# Mutations in a minibinder designed against ferredoxin

The target is ferredoxin.

Target sequence: MRVKFDRDTCVGMYQCVAEWDAFEKNLNDGKADLRGSEEEDEDVFVVEVPDGEEFDAKFAARVCPVDAIEVYDDDGEQVV

Starting binder sequence: GKHRKRRYKKYYYEEEDSFLYYYFLENRNAILREQRNILSEMKSQGISEDVIRQQADNWIDFYESFPLLRSFAEALRIIFLEVVQ

Folding the sequences together gives this model.
């Protein structure tokens, strides 16, 4: 399971930080950071979800009001 | 903005949009308290008032996009003024 985070779209509501601890606040620019992620494209970050964290990652994506966070299963299908 | 409405699921009244409305409504006090704490922390770290204002404005703009969340925008305007005074 992978999470894709579009940091350019992020507006810093930080609901994701409350739901999954891989998201962290960055108060210097008012956006979230995704711990352990690789920048796959400009301002687009990807990380593999550790086993047992799938619900938290999905819920973090679901509560993002600006659709900055996408979740993909192991087959590459978008599930959030 | 108008360029995002066709790509922005939250502007459609679908089941997912209903979830986000209920999430904010069920957690109103906790969300507003956390937003106050964030602005207060930015100030305590010496982050400029201009940056703090931009953060608050970004949140207010989001809330103003949804009629059911407009009261969050009004509360946040008050919160910002209290933090920076």
């Amino acid at each position: 399971m992978r999470v894709k985070f579009d940091r350019d779209t992020c507006v810093g509501m930080y609901q994701c930080v409350a739901e999954w601890d891989a998201f962290e606040k960055n108060l210097n620019d008012g956006k979230a950071d995704l711990r352990g992620s690789e920048e796959e494209d400009e301002d687009v970050f990807v990380v593999e979800v550790p086993d047992g964290e799938e619900f938290d990652a999905k819920f973090a994506a679901r509560v993002c009001p600006v659709d900055a966070i996408e979740v993909y299963d192991d087959d590459g299908e978008q599930v959030v | 903005g108008k360029h995002r409405k066709r790509r922005y699921k939250k502007y459609y009244y679908e089941e997912e949009d209903s979830f986000l409305y209920y999430y904010f409504l069920e957690n109103r006090n906790a969300i507003l308290r956390e937003q106050r704490n964030i602005l207060s922390e930015m100030k305590s770290q010496g982050i400029s008032e201009d940056v703090i204002r931009q953060q608050a404005d970004n949140w207010i703009d989001f809330y103003e996009s949804f009629p059911l969340l407009r009261s969050f925008a009004e509360a946040l305007r008050i919160i910002f003024l209290e933090v920076v005074q």

Nothing here was measured experimentally, and all structures and effects on binding are computed predictions.

## Design 1: Tyr8→Asn/Phe19→Ala/Ile38→Arg/Glu41→Phe

Tyr8→Asn/Phe19→Ala/Ile38→Arg/Glu41→Phe is predicted to be strongly deleterious relative to the parent, meaning the best design so far, here the starting binder. In the parent, Tyr8 rests on target Val66, and Phe19 covers target Phe59, Arg62 and Val63. Further along helix 2, Ile38 meets target Tyr14 and Lys25, while Glu41 lies against target Leu27. The mutant cannot be placed reliably, so its contacts are unknown. Removing two aromatic rings and putting a positive charge near the target's Lys25 could each contribute. The parent is retained.

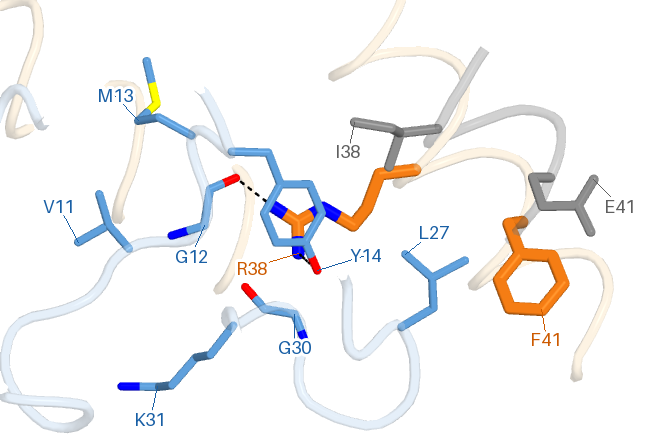
Binder mutations Ile38→Arg and Glu41→Phe near target Met13, Tyr14 and Leu27, with old side chains in gray, new ones in orange and target residues in blue. In every panel, a dashed line is a polar contact in that particular model; the text goes by what most predictions agree on, which may be fewer bonds.

## Design 2: Phe19→Asp/Ile38→Leu/Asn58→Ile/Tyr63→Trp

Phe19→Asp/Ile38→Leu/Asn58→Ile/Tyr63→Trp scores below the parent and is not kept. Again, no dependable binding mode emerges. Asp19 puts a carboxylate where a ring covered a largely nonpolar patch, which may be costly. Leu38 changes the branching of the side chain beside target Tyr14, and Trp63 enlarges a residue that lay against target Met13. Binder Asn58 had no persistent contact to lose. The individual effects cannot be separated.

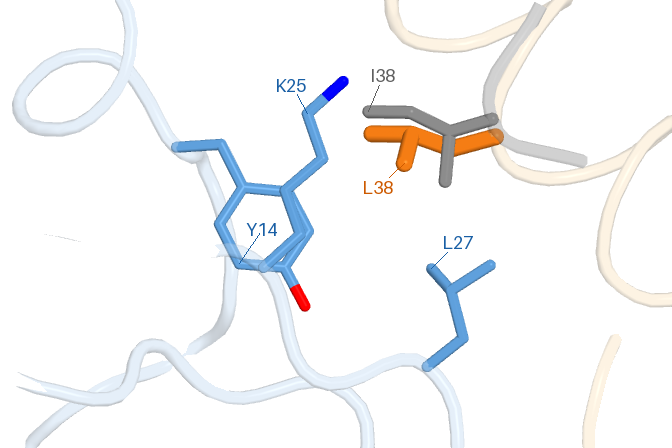
Binder Ile38→Leu with target Tyr14, Lys25 and Leu27.

## Design 3: Tyr8→Phe/Ile38→Thr/Ile47→Val/Trp59→Tyr

The combination Tyr8→Phe/Ile38→Thr/Ile47→Val/Trp59→Tyr is predicted to improve binding and becomes the parent. Phe8 keeps the helix 1 contact with target Val66. Thr38 stays against target Tyr14, and its hydroxyl allows a hydrogen bond to target Lys25, which isoleucine could only lean on. The shorter Val47, in a loop, now just grazes target Leu27. In helix 3, Tyr59 preserves the tryptophan's hydrogen bond to the backbone of target Gly12 and its contact with Met13.

Elsewhere, the salt bridge to target Lys25 passes from binder Glu34 to Glu41, and binder Asn58 gains a hydrogen bond to the target's Val11 backbone. Binder Phe24 loses contact with target Pro65. Better polar pairing may explain the gain, although no single mutation can be credited.

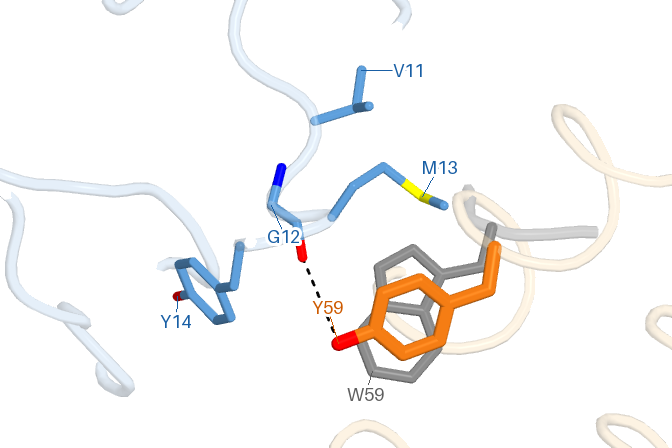
Binder Trp59→Tyr with target Val11, Gly12, Met13 and Tyr14.

## Design 4: Glu16→Tyr/Glu41→Asp

Glu16→Tyr/Glu41→Asp is predicted to be neutral, and the parent stays. Binder position 16 does not consistently reach the target with either side chain. The shorter Asp41 gives up the salt bridge to target Lys25 and only brushes Leu27, but binder Glu34 resumes the pairing. The two acidic positions on helix 2 appear able to stand in for one another.

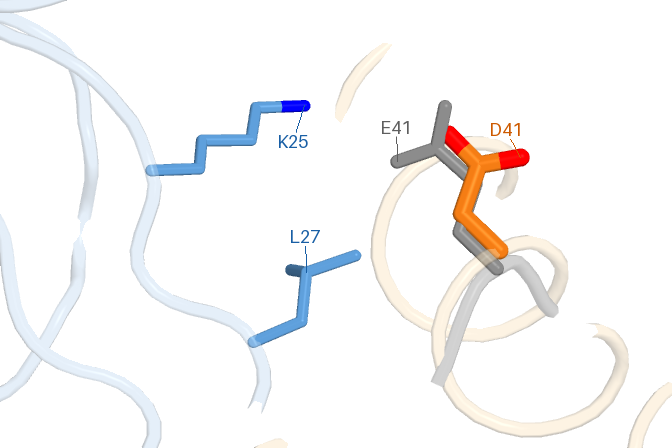
Binder Glu41→Asp with target Lys25 and Leu27.

## Design 5: Lys2→His/Asn58→Tyr

Binding is predicted to be impaired by Lys2→His/Asn58→Tyr, so neither mutation is adopted. In the binder's N-terminal loop, Lys2 formed a salt bridge with target Asp6, which the shorter, mostly uncharged histidine does not maintain. Tyr58 still touches target Val11 but lacks the asparagine's hydrogen bond to its backbone. Either polar loss could account for the decline.

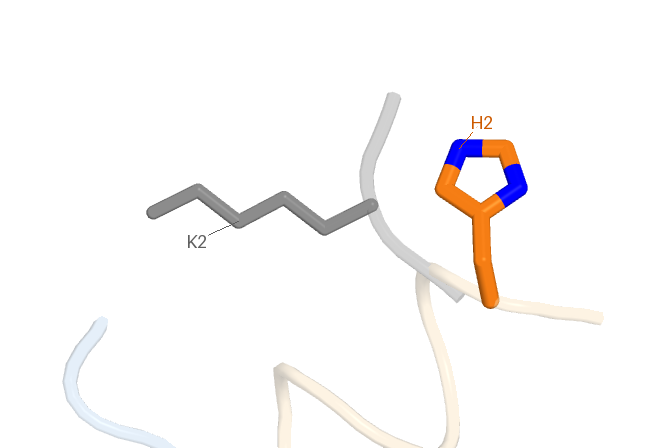
Binder Lys2→His, with the old binder laid onto the new pose and no target residue near enough to be drawn.

## Design 6: Phe24→Tyr/Glu34→Asp

Phe24→Tyr/Glu34→Asp is predicted to be beneficial and is carried forward as the new parent. Both sites lie in helix 2. Tyr24 keeps the phenylalanine's contact with target Met13 but not that with Gln15, which binder Ile31 now touches. Whereas Glu34 hardly reached target Lys25, Asp34 forms a salt bridge with it, taking over from binder Glu41. The shorter acid may hold the lysine in a more favorable geometry, though the tyrosine could also contribute.

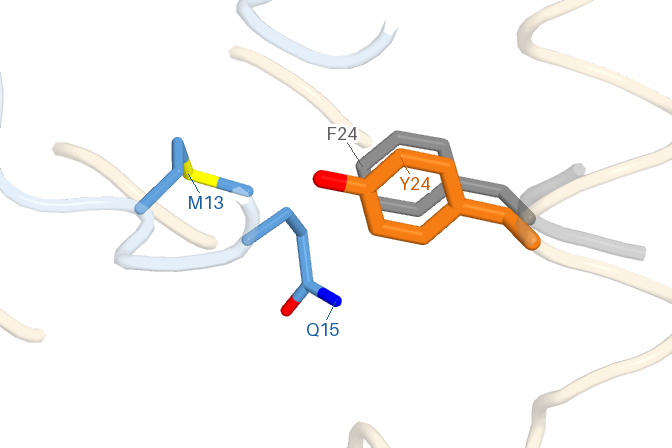
Binder Phe24→Tyr with target Met13 and Gln15.

## Design 7: Asp34→Met/Met42→Ile

Asp34→Met/Met42→Ile scores far below the parent and is discarded. Met34 lies against target Tyr14 and cannot form the salt bridge with Lys25, which reverts to binder Glu41. The β-branched Ile42 retains the methionine's contact with target Leu27. Further away, binder Gln55 loses its contact and backbone hydrogen bond with target Gly30, and binder Tyr23 no longer nestles against target Glu19. Restoring a partner for the lysine is apparently not enough to offset these wider changes.

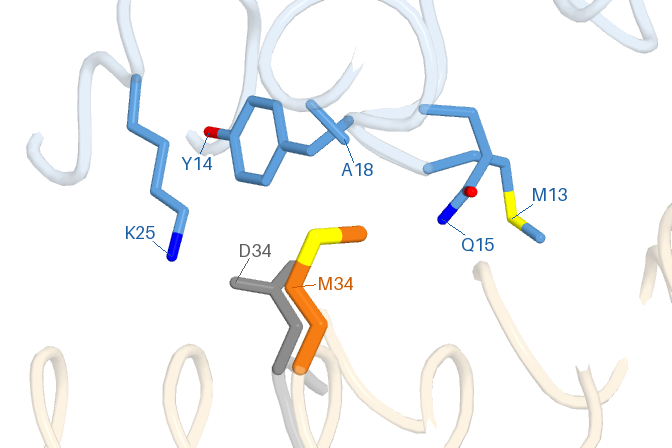
Binder Asp34→Met with target Met13, Tyr14, Gln15, Ala18 and Lys25.

## Design 8: Phe19→Asp/Asp34→Glu

Phe19→Asp/Asp34→Glu is predicted to be deleterious, and the parent stands. Glu34 preserves the salt bridge to target Lys25. Asp19, however, leaves the patch formed by target Phe59, Arg62 and Val63, and the binder settles in a different position. Despite the arginine's charge, this patch seems to favor a nonpolar cover, consistent with the poor results of Designs 1 and 2. Reversing the earlier change at binder position 34 may add to the loss.

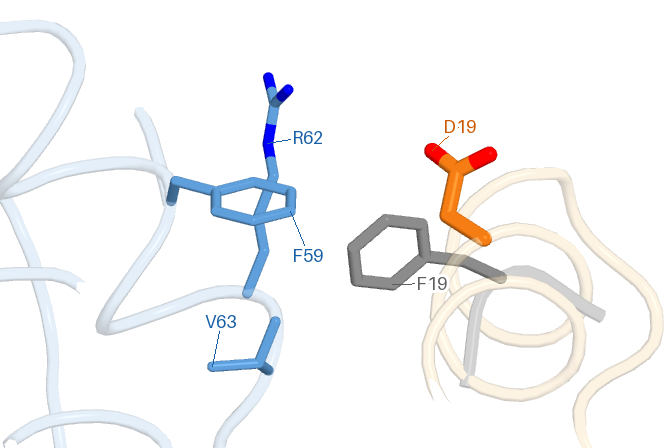
Binder Phe19→Asp with target Phe59, Arg62 and Val63.

## Design 9: Phe8→Tyr/Gln45→Arg

Phe8→Tyr/Gln45→Arg is predicted to be tolerated, without a gain that would displace the parent. Either ring at binder position 8 sits against target Pro65 and Val66, suggesting that the hydroxyl matters little. At the end of helix 2, the longer Arg45 makes fuller contact with target Leu27 than glutamine did, with no evident benefit.

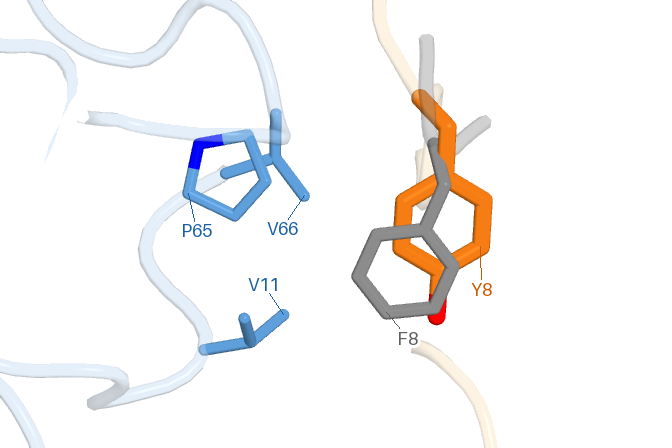
Binder Phe8→Tyr with target Val11, Pro65 and Val66.

## Design 10: Phe19→Met/Leu20→Val

The pair Phe19→Met/Leu20→Val scores about level with the parent, which is retained. Met19 still covers target Phe59 and Arg62, although it misses Val63. Val20 reaches target Val63 and Pro65 as leucine did, and binder Tyr24 gains contact with target Gln15. Set beside the alanine and aspartate variants, this suggests that position 19 needs nonpolar bulk but not necessarily a ring.

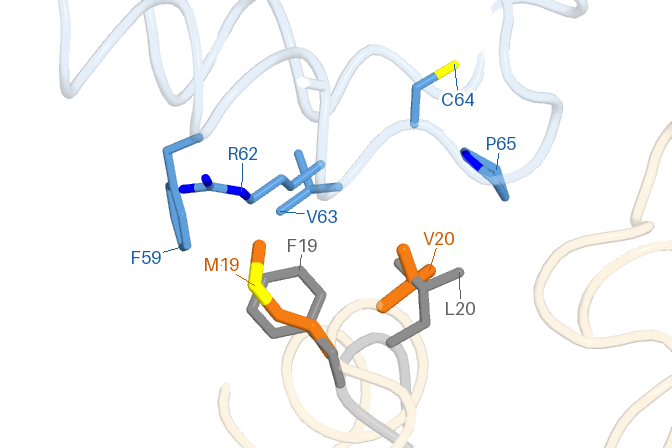
Binder Phe19→Met and Leu20→Val with target Phe59, Arg62, Val63 and Pro65.

## Design 11: Tyr23→Val/Gln45→Tyr

Tyr23→Val/Gln45→Tyr is predicted to be highly damaging and is dropped. Binder Tyr23 hydrogen-bonds to target Gln15 and Glu19 while its ring lies against Phe59 and Val63. Valine has neither the reach nor the hydroxyl and keeps none of these interactions. Tyr45 only skims target Leu27 and Asn28. The binder moves, Leu20 separates from target Val63, and the hydrogen bond to the target's Val11 backbone passes from binder Asn58 to Gln55. Losing Tyr23 is the likelier cause, although it is not tested alone.

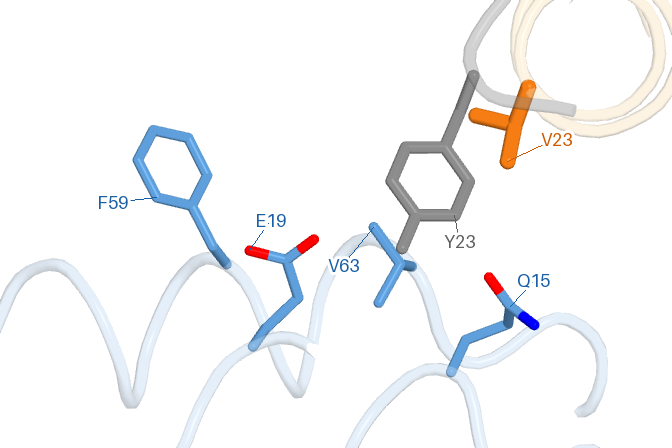
Binder Tyr23→Val with target Gln15, Glu19, Phe59 and Val63.

## Design 12: Arg4→Pro/Arg6→Pro/Tyr24→Phe/Gln35→Arg

With Arg4→Pro/Arg6→Pro/Tyr24→Phe/Gln35→Arg, binding is predicted to be severely impaired, and the parent is kept. The prolines replace N-terminal residues that had little or no target contact. Phe24 moves from target Met13 to Gln15 and Pro65, while Arg35 engages Met13, which glutamine only grazed, and hydrogen-bonds to its backbone. The binder is repositioned: Gln45 gains contact with target Leu27, but Ile31 and the Tyr23 hydrogen bond both disengage from target Gln15. Tyr23 also lies less snugly against target Glu19. The new contacts may come at the expense of the fit around Tyr23.

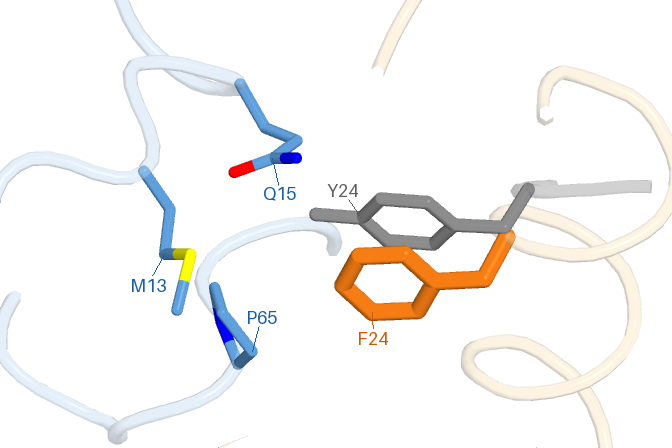
Binder Tyr24→Phe with target Met13, Gln15 and Pro65.

## Design 13: Asp34→Trp/Glu41→Tyr

Asp34→Trp/Glu41→Tyr scores well below the parent, by a wide margin, and is not adopted. Trp34 hydrogen-bonds to the backbone of target Tyr14 and spreads over Val17, Ala18 and Lys25, while Tyr41 stays on target Leu27. Both acids that have paired with the lysine are now gone. The binder reorients, with its Arg4 and Lys10 forming salt bridges to target Asp21 and Glu19. Binder Phe8 leaves target Val66 for Ala18, and binder Gln55 loses its hydrogen bond to target Gly30. Aromatic bulk here seems a poor substitute for charge pairing.

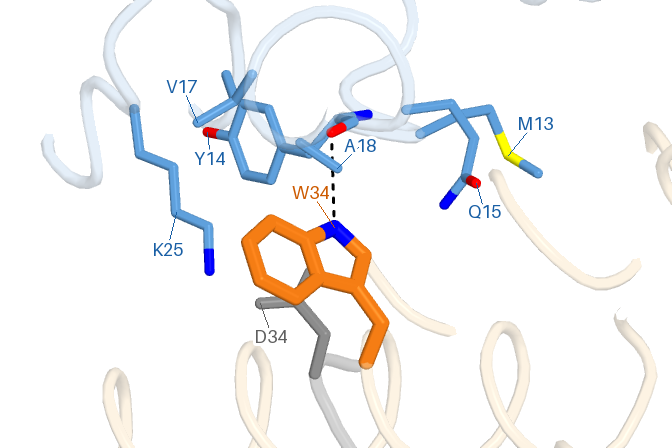
Binder Asp34→Trp with target Tyr14, Val17, Ala18 and Lys25.

## Design 14: Arg6→Phe/Phe8→Tyr/Leu20→Phe/Tyr23→Trp

The set Arg6→Phe/Phe8→Tyr/Leu20→Phe/Tyr23→Trp is predicted to be strongly deleterious, leaving the parent in place. Phe6 finds target Val11, but Tyr8 keeps only a glancing contact with target Pro65. Phe20 holds target Pro65 and loses Val63. Trp23 makes neither of the tyrosine's hydrogen bonds and scarcely reaches target Gln15 and Glu19, and binder Ile31 also leaves Gln15. Since Tyr8 is tolerated in Design 9, the larger rings at binder positions 20 and 23 are more plausible causes, perhaps because they prevent helix 2 from seating closely.

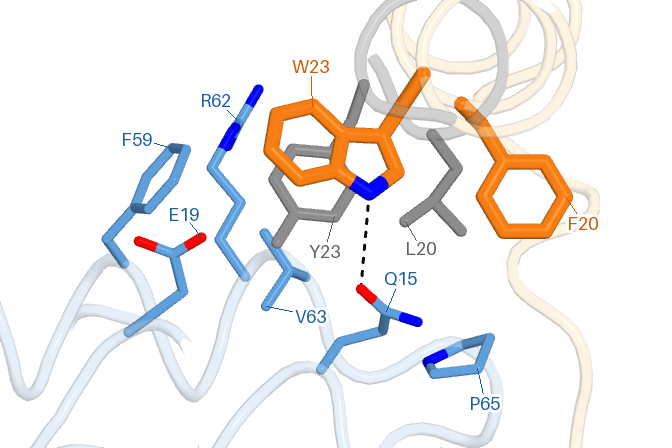
Binder Tyr23→Trp and Leu20→Phe with target Gln15, Glu19, Phe59, Val63 and Pro65.

## Design 15: Lys5→Pro/Arg6→Pro

Lys5→Pro/Arg6→Pro is predicted to leave binding essentially unchanged and is not carried forward. At the entrance to helix 1, the prolines remove only faint contacts, those of Lys5 with target Thr9 and of Arg6 with target Val66 and Asp67. Binder Leu20 also slips off target Pro65. This stretch appears peripheral, which argues against Pro6 alone explaining Design 12.

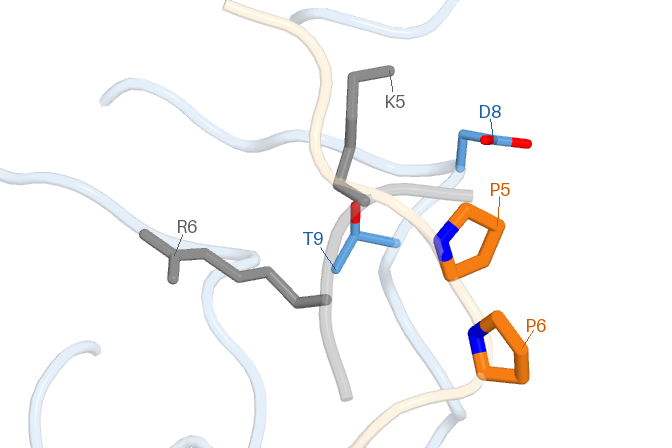
Binder Lys5→Pro and Arg6→Pro with target Asp8 and Thr9, the old binder being laid onto the new pose.

## Design 16: Gln45→Phe/Val47→Phe

A large impairment of binding is predicted for Gln45→Phe/Val47→Phe, and the parent remains. Both rings press on target Leu27, which the original residues only brushed, and Phe47 also reaches Asn28. Meanwhile, binder Gln55 detaches from target Gly30, and binder Glu41 replaces Asp34 as the partner of target Lys25. Added bulk against this target loop may lever neighboring interactions apart, so more contact need not mean a better design.

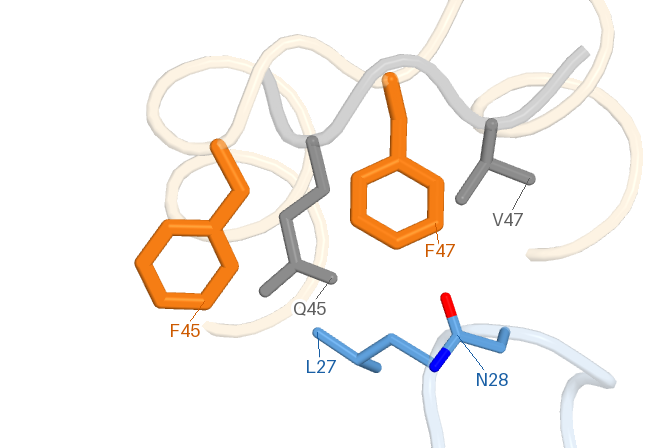
Binder Gln45→Phe and Val47→Phe with target Leu27 and Asn28.

## Design 17: Arg33→Glu/Leu81→Arg

Arg33→Glu/Leu81→Arg is predicted to be neutral, so the parent is unchanged. Neither binder position 33, in helix 2, nor position 81, in helix 4, engages the target persistently before or after mutation. This probably explains why a charge reversal and a new charge are both accommodated.

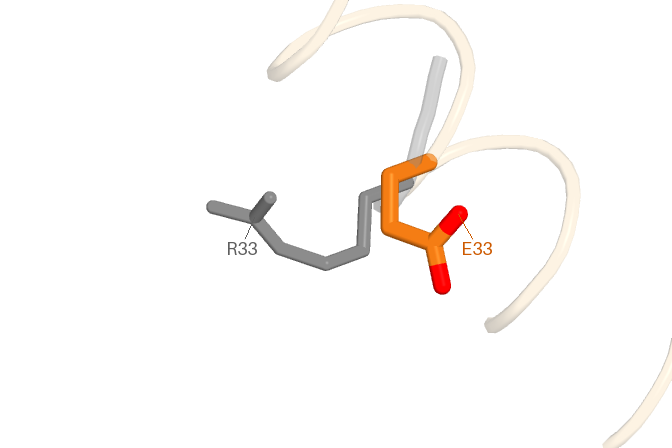
Binder Arg33→Glu, with no target residue close enough to be drawn.

## Design 18: Tyr21→Phe/Phe72→Gln

Tyr21→Phe/Phe72→Gln is predicted to be highly advantageous and becomes the parent. Neither binder position 21, in helix 2, nor position 72, in helix 4, has a lasting target contact in either design. However, binder Tyr24 now touches target Gln15 and Pro65 and hydrogen-bonds to the backbone of Val63, while binder Leu20 releases target Pro65. Altered packing within the binder may present helix 2 more favorably. The contacts do not reveal how this arises or which mutation is responsible.

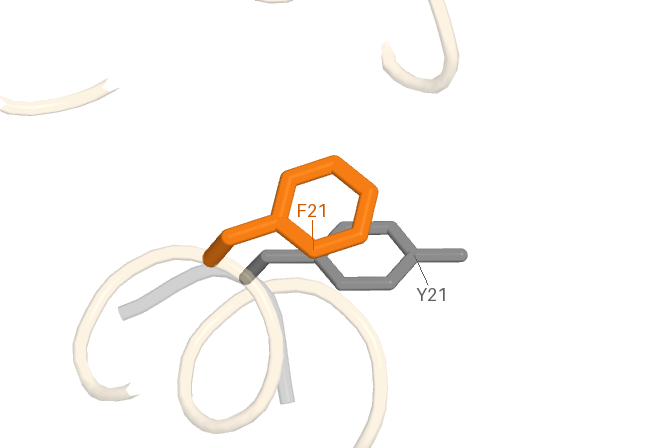
Binder Tyr21→Phe, with no target residue within drawing range.

## Final design

Design 18 is the best overall and scores far above the starting binder, with a confidently predicted interface. It carries Tyr8→Phe/Tyr21→Phe/Phe24→Tyr/Glu34→Asp/Ile38→Thr/Ile47→Val/Trp59→Tyr/Phe72→Gln, accumulated through Designs 3, 6 and 18.

Final binder sequence: GKHRKRRFKKYYYEEEDSFLFYYYLENRNAILRDQRNTLSEMKSQGVSEDVIRQQADNYIDFYESFPLLRSQAEALRIIFLEVVQ

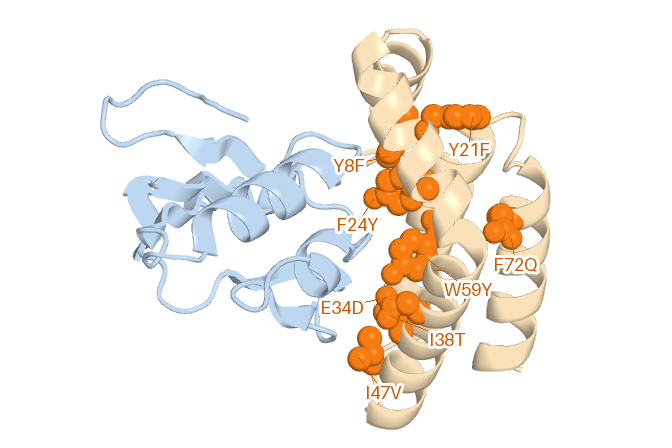
The final complex, with ferredoxin in pale blue, the binder in pale orange and side chains that differ from the start as orange spheres.

## What the predictions favor against ferredoxin

The predictions favor nonpolar cover for the target's Phe59, Arg62, Val63, Pro65 and Val66. The binder supplies it with phenylalanine or tyrosine at position 8, phenylalanine or methionine at 19, and leucine or valine at 20. Tyrosine suits positions 23 and 24 because it combines ring contacts with hydrogen bonds, from Tyr23 to target Gln15 and Glu19 and from Tyr24 to the target's Val63 backbone.

Target Lys25 is best matched by an acid, with binder Asp34 supported by the hydroxyl of Thr38. On helix 3, binder Gln55, Asn58 and Tyr59 hydrogen-bond to the target backbone at Val11, Gly12 and Gly30. Binder Tyr59 and Phe62 cover target Met13, and binder Glu41 and Met42 rest on target Leu27.

Disfavored designs include those with a small or acidic residue at binder position 19, a replacement for Tyr23, a nonpolar residue at 34, or aromatic rings at 45 and 47. These lessons come from combined mutations and remain inferences. Positions outside the interface also merit attention, since changes there can substantially improve predicted binding.